Client: The target is an N-acetyltransferase from Bacillota.

Target sequence: MVLVTNTVISADPVSLEKELIEIYQRAYVSMPAYAYTERSEIEHYLKWLRRRAGEGFLLARVESQAVGFIAVDDHWKTWYGENVGAVHELVVDPRYQGRGIGRQLLRKGIQFLQDRGVRRIELWVGERNDKAHKFYRSEGFVDAGKWGKWVRMLKELW

Starting minibinder: EYLEELDEEQLEVIVEQMRDFMEDFDLDAEDDEAAMRLIMKHFGGLNLSPEQIQEAWERYKSQ

Structure prediction before any mutation:
């Protein structure tokens, strides 16, 4: 039912961009404080995500419909100078939540990072996004600080 | 809450991240206010104060 693949090749990049923007907007409709809301900002952000992630930009599909994506980055440098892998974004269309899609995306993203020799993964989750926080803890991430409206989480690999 | 002080190494990393984030942004076609709004949203959630973001932006622009 769910197919998670790299998005390096797309037959219609303009159509795909529209789908990604809409998924992002729907995913954050109840939490606008943690997301870009203007279309031009979202377009810039998605372009940046795809450039950072490269082959680590994974798309989930159900019956050819894009329903979620993850952007993982295997060459991120924290502002403390540490080289890590990063989960920059993980979103699932709310209409498809509860089907394990986010878990499949995350585990595929983590596998991509492991294959690239990454030993530690960083991500940031909104402090009031309890569902995402619990999700990442269940996948082995631990709290590593709280800054502003965000909680930093880390996962050790191996 | 904000970091109270950036050391030079942290500032250099933030400037590198800012350069990477802004790589596809056309500064000649857009004004500084548009660039700053985008940057403030991107870096503001990373526990940097507006003043710290402005400091990194000025260093970025000087390069």
């Amino acid at each position: 039912m769910v197919l998670v693949t790299n998005t390096v090749i797309s037959a219609d990049p303009v159509s795909l961009e529209k789908e990604l923007i809409e998924i992002y907007q729907r995913a954050y409709v109840s939490m606008p404080a943690y997301a870009y809301t203007e279309r031009s900002e979202i377009e810039h952000y998605l372009k940046w995500l795809r450039r950072r992630a490269g082959e680590g930009f994974l798309l989930a599909r159900v019956e050819s419909q894009a329903v979620g994506f993850i952007a993982v980055d295997d060459h991120w440098k924290t502002w403390y100078g540490e080289n890590v892998g990063a989960v920059h974004e993980l979103v699932v269309d709310p209409r498809y939540q509860g089907r394990g899609i986010g878990r499949q995306l995350l585990r595929k993203g983590i596998q991509f990072l492991q294959d690239r020799g990454v030993r530690r993964i960083e991500l940031w989750v909104g402090e009031r996004n309890d569902k995402a926080h619990k999700f990442y803890r269940s996948e082995g991430f631990v709290d590593a600080g709280k800054w502003g409206k965000w909680v930093r989480m880390l996962k050790e690999l191996w | 809450e904000y970091l109270e002080e950036l050391d030079e190494e942290q500032l250099e990393v933030i400037v590198e991240q800012m350069r990477d984030f802004m790589e596809d942004f056309d500064l000649d076609a857009e004004d500084d206010e548009a660039a700053m709004r985008l940057i403030m949203k991107h870096f503001g959630g990373l526990n940097l104060s507006p003043e710290q973001i402005q400091e990194a932006w000025e260093r970025y622009k000087s390069q």

Consultant: The structures and binding outcomes here are all predictions, with no experimental measurements behind them.

Client: What does H42F/L46P/L48S do to the binder?

Consultant: In helix 2, H42 hydrogen-bonds to target Y36 and touches target W48, while L46 lies against target W79 and W124. Loop residue L48 also meets that W79. Predicted binding is reduced, and no reliable pose emerges. Proline may disturb the helix, though the other changes could contribute.

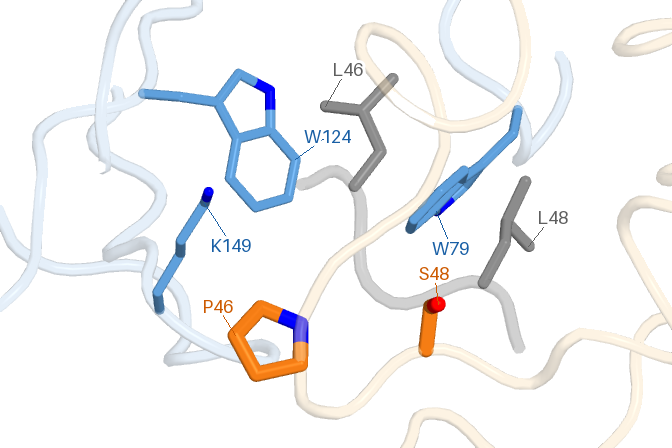
L46P and L48S, overlaid on the earlier pose near target W79, W124 and K149, with old side chains gray, new ones orange and target residues blue. Throughout, dashed lines are the polar contacts of just the one model drawn; some don't hold up in repeat predictions, and the text doesn't count them.

Client: And D20Y/F21Y/L48M?

Consultant: Besides L48, this changes helix 1. D20 forms salt bridges with target R51 and R52 and hydrogen-bonds to target W48; F21 rests against target H44 and W48. Computed binding goes down, leaving the pose uncertain. Losing the acid beside those arginines is a plausible cause.

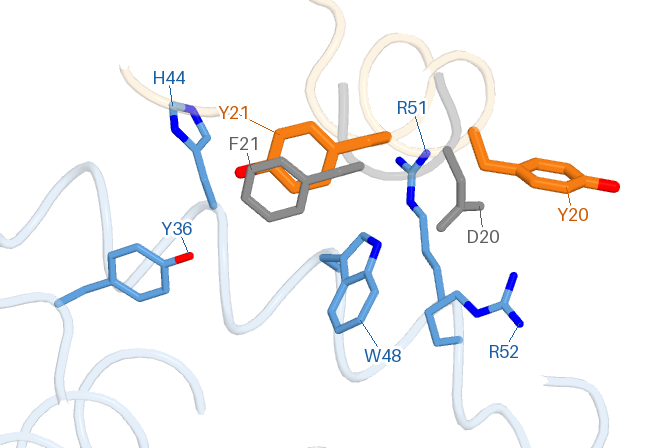
D20Y and F21Y with target Y36, H44, W48, R51 and R52.

Client: What about L48M alone?

Consultant: The leucine touches target W79. Predicted binding is essentially unchanged. Methionine, also hydrophobic, keeps that contact, although binder V13 loses its own with the same ring. This points to D20Y or F21Y in the previous mutant. The starting design remains the baseline.

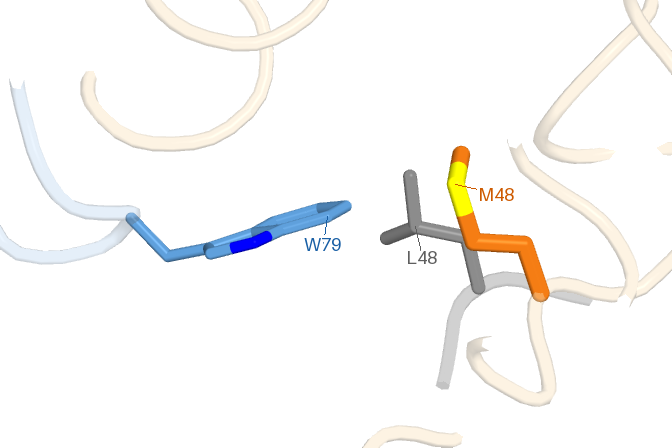
L48M beside target W79.

Client: How does E23Y fare?

Consultant: Loop residue E23 lies against target R51 and forms a salt bridge with it. Computed binding holds about steady. Tyrosine still touches the arginine, while binder D24 leaves target K47. The salt bridge seems dispensable, but the change is not kept.

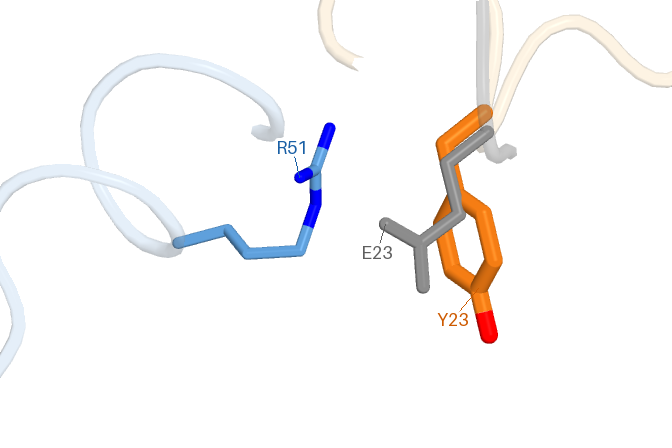
E23Y beside target R51.

Client: And its neighbor, D24W?

Consultant: D24 touches target K47 and pairs with target R51. The change is expected to hurt, and the binder cannot be placed reliably. A bulky, neutral ring probably suits this basic patch less well than an acid.

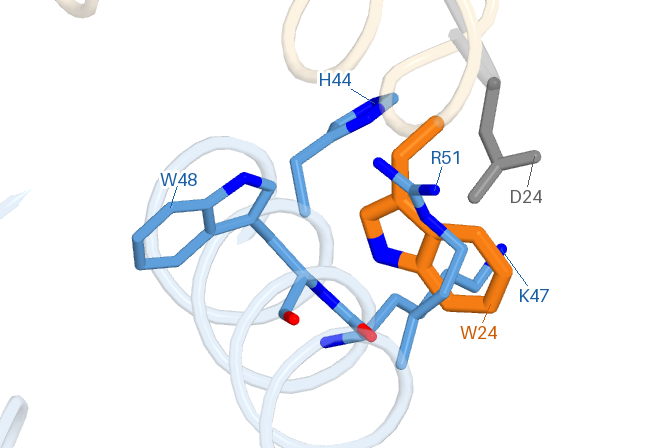
D24W with target H44, K47, W48 and R51.

Client: What happens with L46Q?

Consultant: L46 sits against target W79 and W124. Predicted binding is improved, and this mutant becomes the baseline. Q46 touches target W76 and makes a backbone hydrogen bond with target W79. Binder L6 and Q10 also reach that W79, and binder K41 meets target A35. The gain may come from better overall seating.

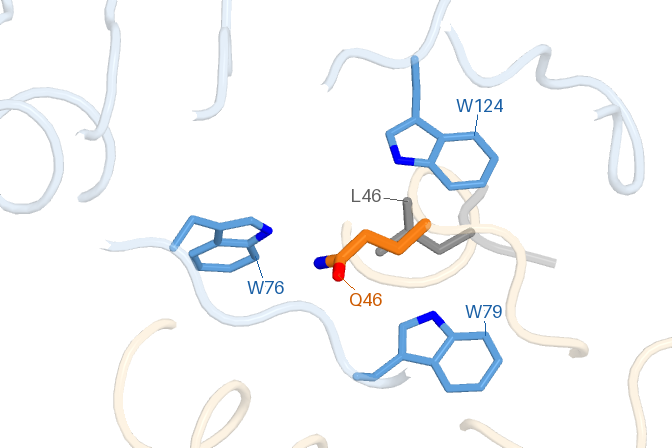
L46Q with target W76, W79 and W124.

Client: How about Q10R/Q17K/R37Y?

Consultant: In helix 1, Q10 touches target W79, while Q17 lies on target W76 and hydrogen-bonds to the backbone of target K77. In helix 2, R37 pairs with target E41. Computed binding goes down sharply, with no dependable pose. Added positive charge near the target lysine or the lost salt bridge could be responsible.

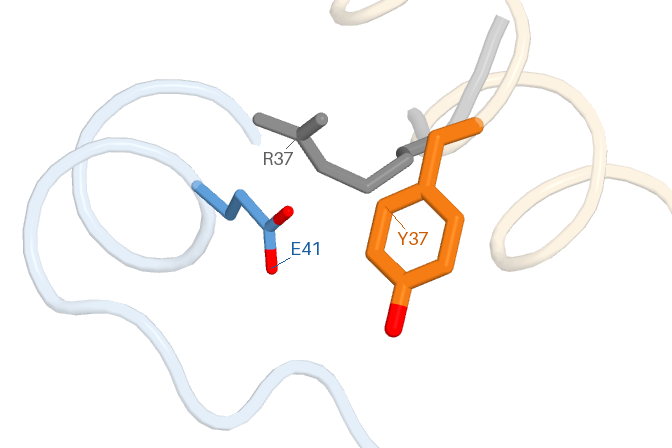
R37Y, overlaid on the earlier pose, beside target E41.

Client: What does F25L do?

Consultant: F25, in a loop, leans on target H44. Predicted binding is reduced. Leucine keeps that contact, but binder L38 loses its own with the histidine. Perhaps the larger ring helps hold this corner in place.

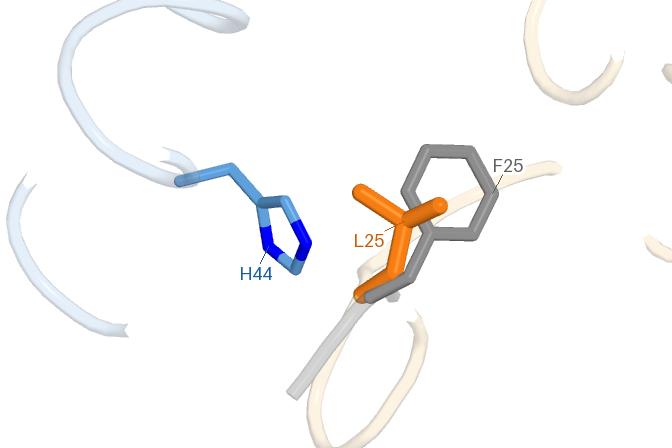
F25L beside target H44.

Client: And E1Q?

Consultant: The binder's first residue only grazes target K146 and W147. Predicted binding is about unchanged. Q1 has no lasting contact, suggesting this end contributes little. The baseline still carries only L46Q.

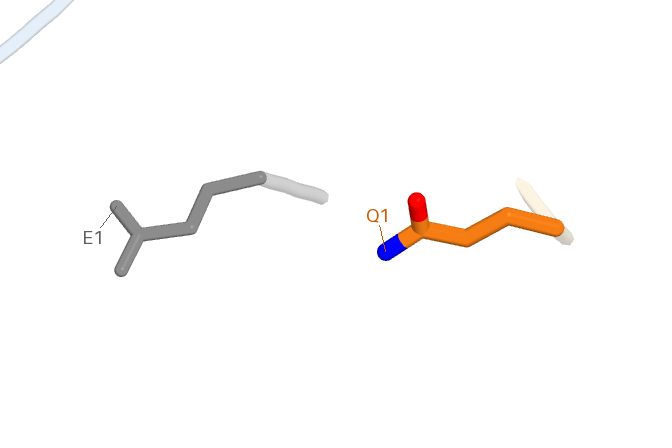
E1Q, with the old binder overlaid on the new pose and no target residue close enough to draw.

Client: What about L3V/D20Q/L38M?

Consultant: L3 by now has no persistent contact. D20 holds the target arginines, and L38 in helix 2 nestles against target Y36, E41 and H44. This mutant is expected to hurt badly, and its pose is unresolved. Neutralizing D20 or reshaping L38 seems likelier to matter than the loose loop position.

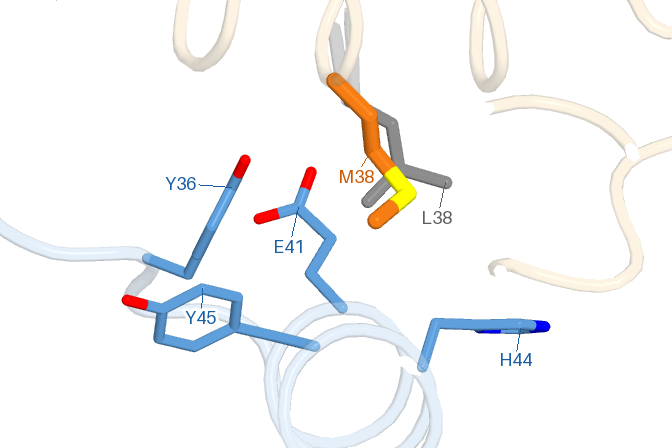
L38M with target Y36, E41, H44 and Y45.

Client: How does Q17F fare?

Consultant: Q17 touches target W76 and bonds to the backbone of target K77. Predicted binding is greatly reduced, without a trustworthy pose. Phenylalanine is bulkier and its side chain cannot make that hydrogen bond, so a polar group seems important even among tryptophans.

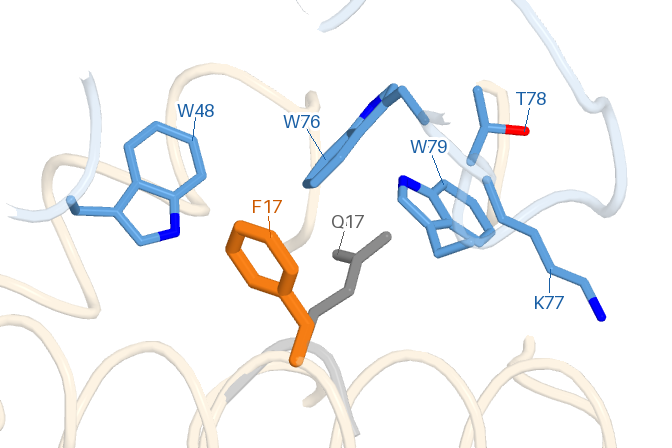
Q17F, overlaid on the earlier pose, with target W48, W76, K77, T78 and W79.

Client: And D20A/R37Y/L48I?

Consultant: D20 pairs with target R51 and R52, R37 pairs with target E41, and L48 touches target W79. Computed binding goes down steeply, and no clear placement emerges. Removing salt bridges from both helices could explain it, though no change is isolated.

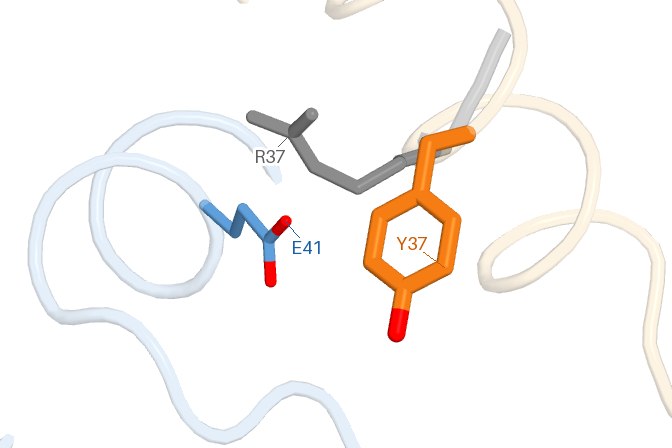
R37Y, overlaid on the earlier pose, near target E41.

Client: What comes of E1D/L3M/E23R?

Consultant: E1 brushes target K146 and W147, L3 has no stable partner, and E23 pairs with target R51. Predicted binding is much reduced, and the pose is uncertain. Since tyrosine is tolerated at 23, repulsion between arginines is a likelier explanation than the lost salt bridge.

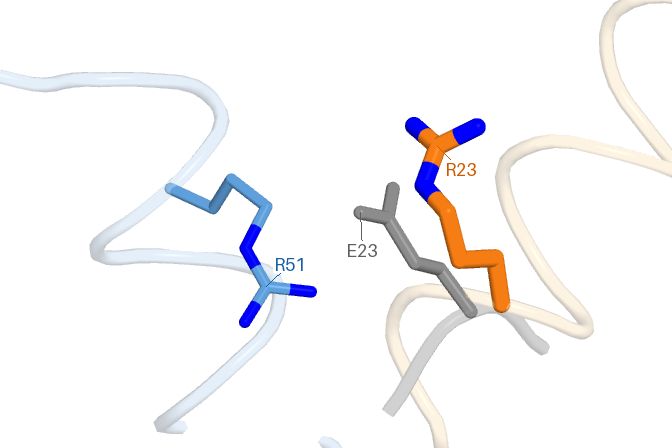
E23R beside target R51.

Client: How about V13I/F25L/G45K?

Consultant: V13 in helix 1 touches target K77 and W79, F25 meets target H44, and G45 in helix 2 skims target W124 and W150. Computed binding goes up, making this the baseline. I13 and L25 keep their partners, while K45 lies against both tryptophans and hydrogen-bonds to the backbone of target H88. Lysine plausibly fills space glycine leaves empty. F25L alone is unfavorable, so the others may be compensating.

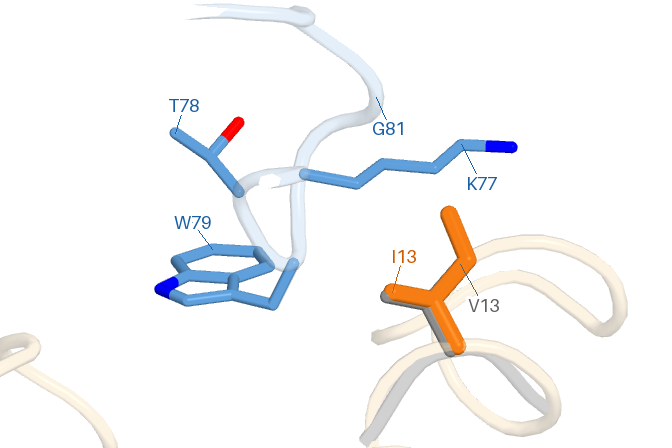
V13I with target K77, T78, W79 and G81.

Client: What does D20E/L25Y/K45Y do?

Consultant: D20 holds the target arginines, L25 touches target H44, and K45 reaches target H88, W124 and W150. The mutant is expected to hurt considerably, with no convincing pose. Charge at 20 is preserved, so glutamate's extra length or either new ring may fit poorly.

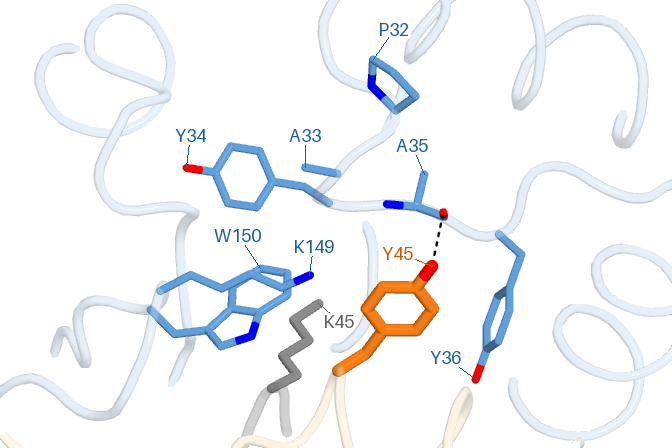
K45Y with target P32, A33, Y34, A35, Y36, K149 and W150.

Client: And L48D?

Consultant: L48 rests on target W79. Computed binding goes down a long way. Aspartate makes no lasting contact and the binder moves: its Y2 and L3 reach target K146, but its Q10 leaves target W79, and its K41 and K45 lose hydrogen bonds. With methionine tolerated, this position seems to need a hydrophobic side chain.

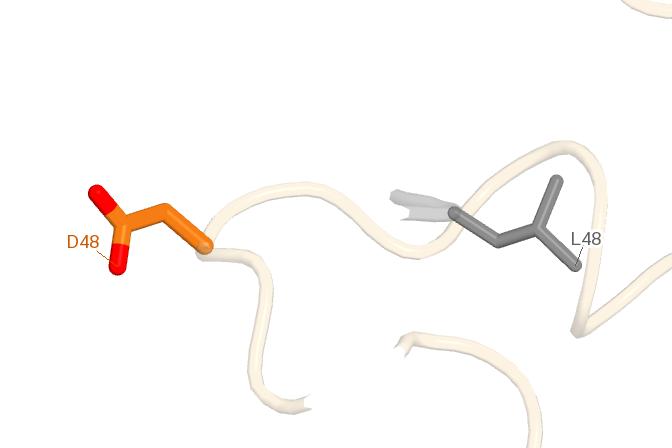
L48D, with the old binder overlaid on the new pose and no target residue close enough to draw.

Client: What about Q10E/E23G/N47G?

Consultant: Q10 touches target W79, and E23 pairs with target R51. Loop residue N47 meets target W124 and W147 and bonds to the backbone of target G148. The combination is expected to help and becomes the baseline. E10 keeps its contact, G23 lets go, and G47 only brushes the tryptophans, but binder K45 gains a salt bridge with target E89. A more flexible loop might let that lysine settle, though no single change can be credited.

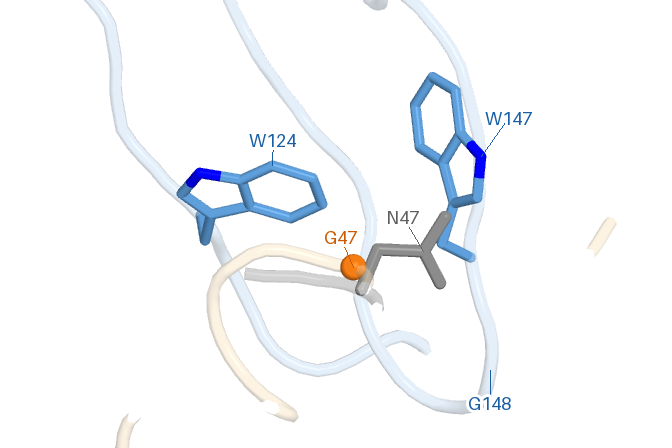
N47G with target W124, W147 and G148.

Client: How does E1Q/I14V/G23E fare?

Consultant: E1 grazes target K146 and W147, I14 in helix 1 touches target W79, and G23 has no regular partner. Predicted binding is practically unchanged, so the baseline stands. Q1 brushes target W147, V14 keeps its contact, and binder Q46 regains target W76. E23 restores the salt bridge to target R51, again suggesting it adds little.

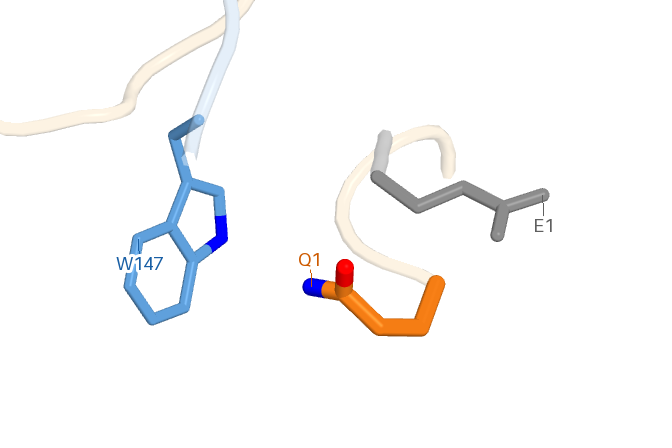
E1Q, with the old binder overlaid on the new pose, near target W147.

Client: And F21I/K45M/L48F?

Consultant: F21 lies against target H44 and W48, K45 engages target H88, E89, W124 and W150, and L48 touches target W79. Predicted binding is strongly reduced, with no reliable pose. Methionine lacks lysine's charged tip, but losing a ring at 21 or adding one at 48 could also matter.

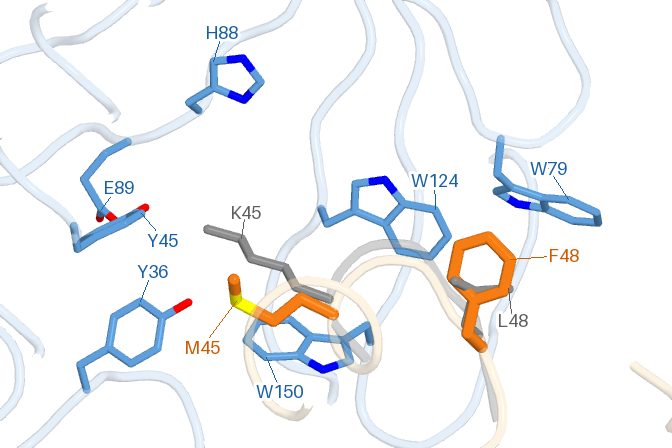
K45M and L48F with target Y36, Y45, W79, H88, E89, W124 and W150.

Client: Which design comes out best?

Consultant: The one carrying Q10E/V13I/E23G/F25L/G45K/L46Q/N47G. Its predicted binding is greatly improved over the start, and its interface is modelled with confidence.

Final sequence: EYLEELDEEELEIIVEQMRDFMGDLDLDAEDDEAAMRLIMKHFGKQGLSPEQIQEAWERYKSQ

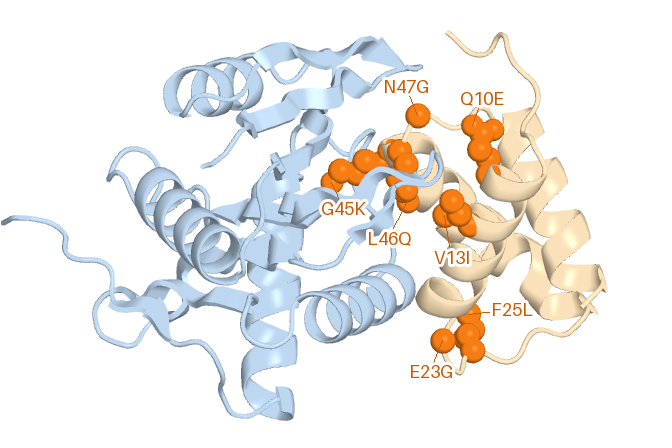
The final complex, with the target pale blue, the binder pale orange and side chains that differ from the start as orange spheres.

Client: So what does this target want from a binder?

Consultant: The predictions favor surrounding target W79 with binder positions 6, 10, 13, 14 and 48, mostly hydrophobic, with leucine or methionine at 48. They favor glutamine at binder positions 17 and 46, and lysine at 45, whose chain lies along target W124 and W150 while its tip reaches target E89.

Elsewhere they favor keeping binder D20 against target R51 and R52, binder F21, L38 and H42 around target Y36, H44 and W48, and binder R37 opposite target E41. Those positions and 45 change only in combinations, so their individual roles are less certain.

Binder positions 1 and 23 look more forgiving, though arginine at 23 is suspect. The clearest things to avoid are phenylalanine at 17, aspartate at 48, tryptophan at 24 and F25L on its own.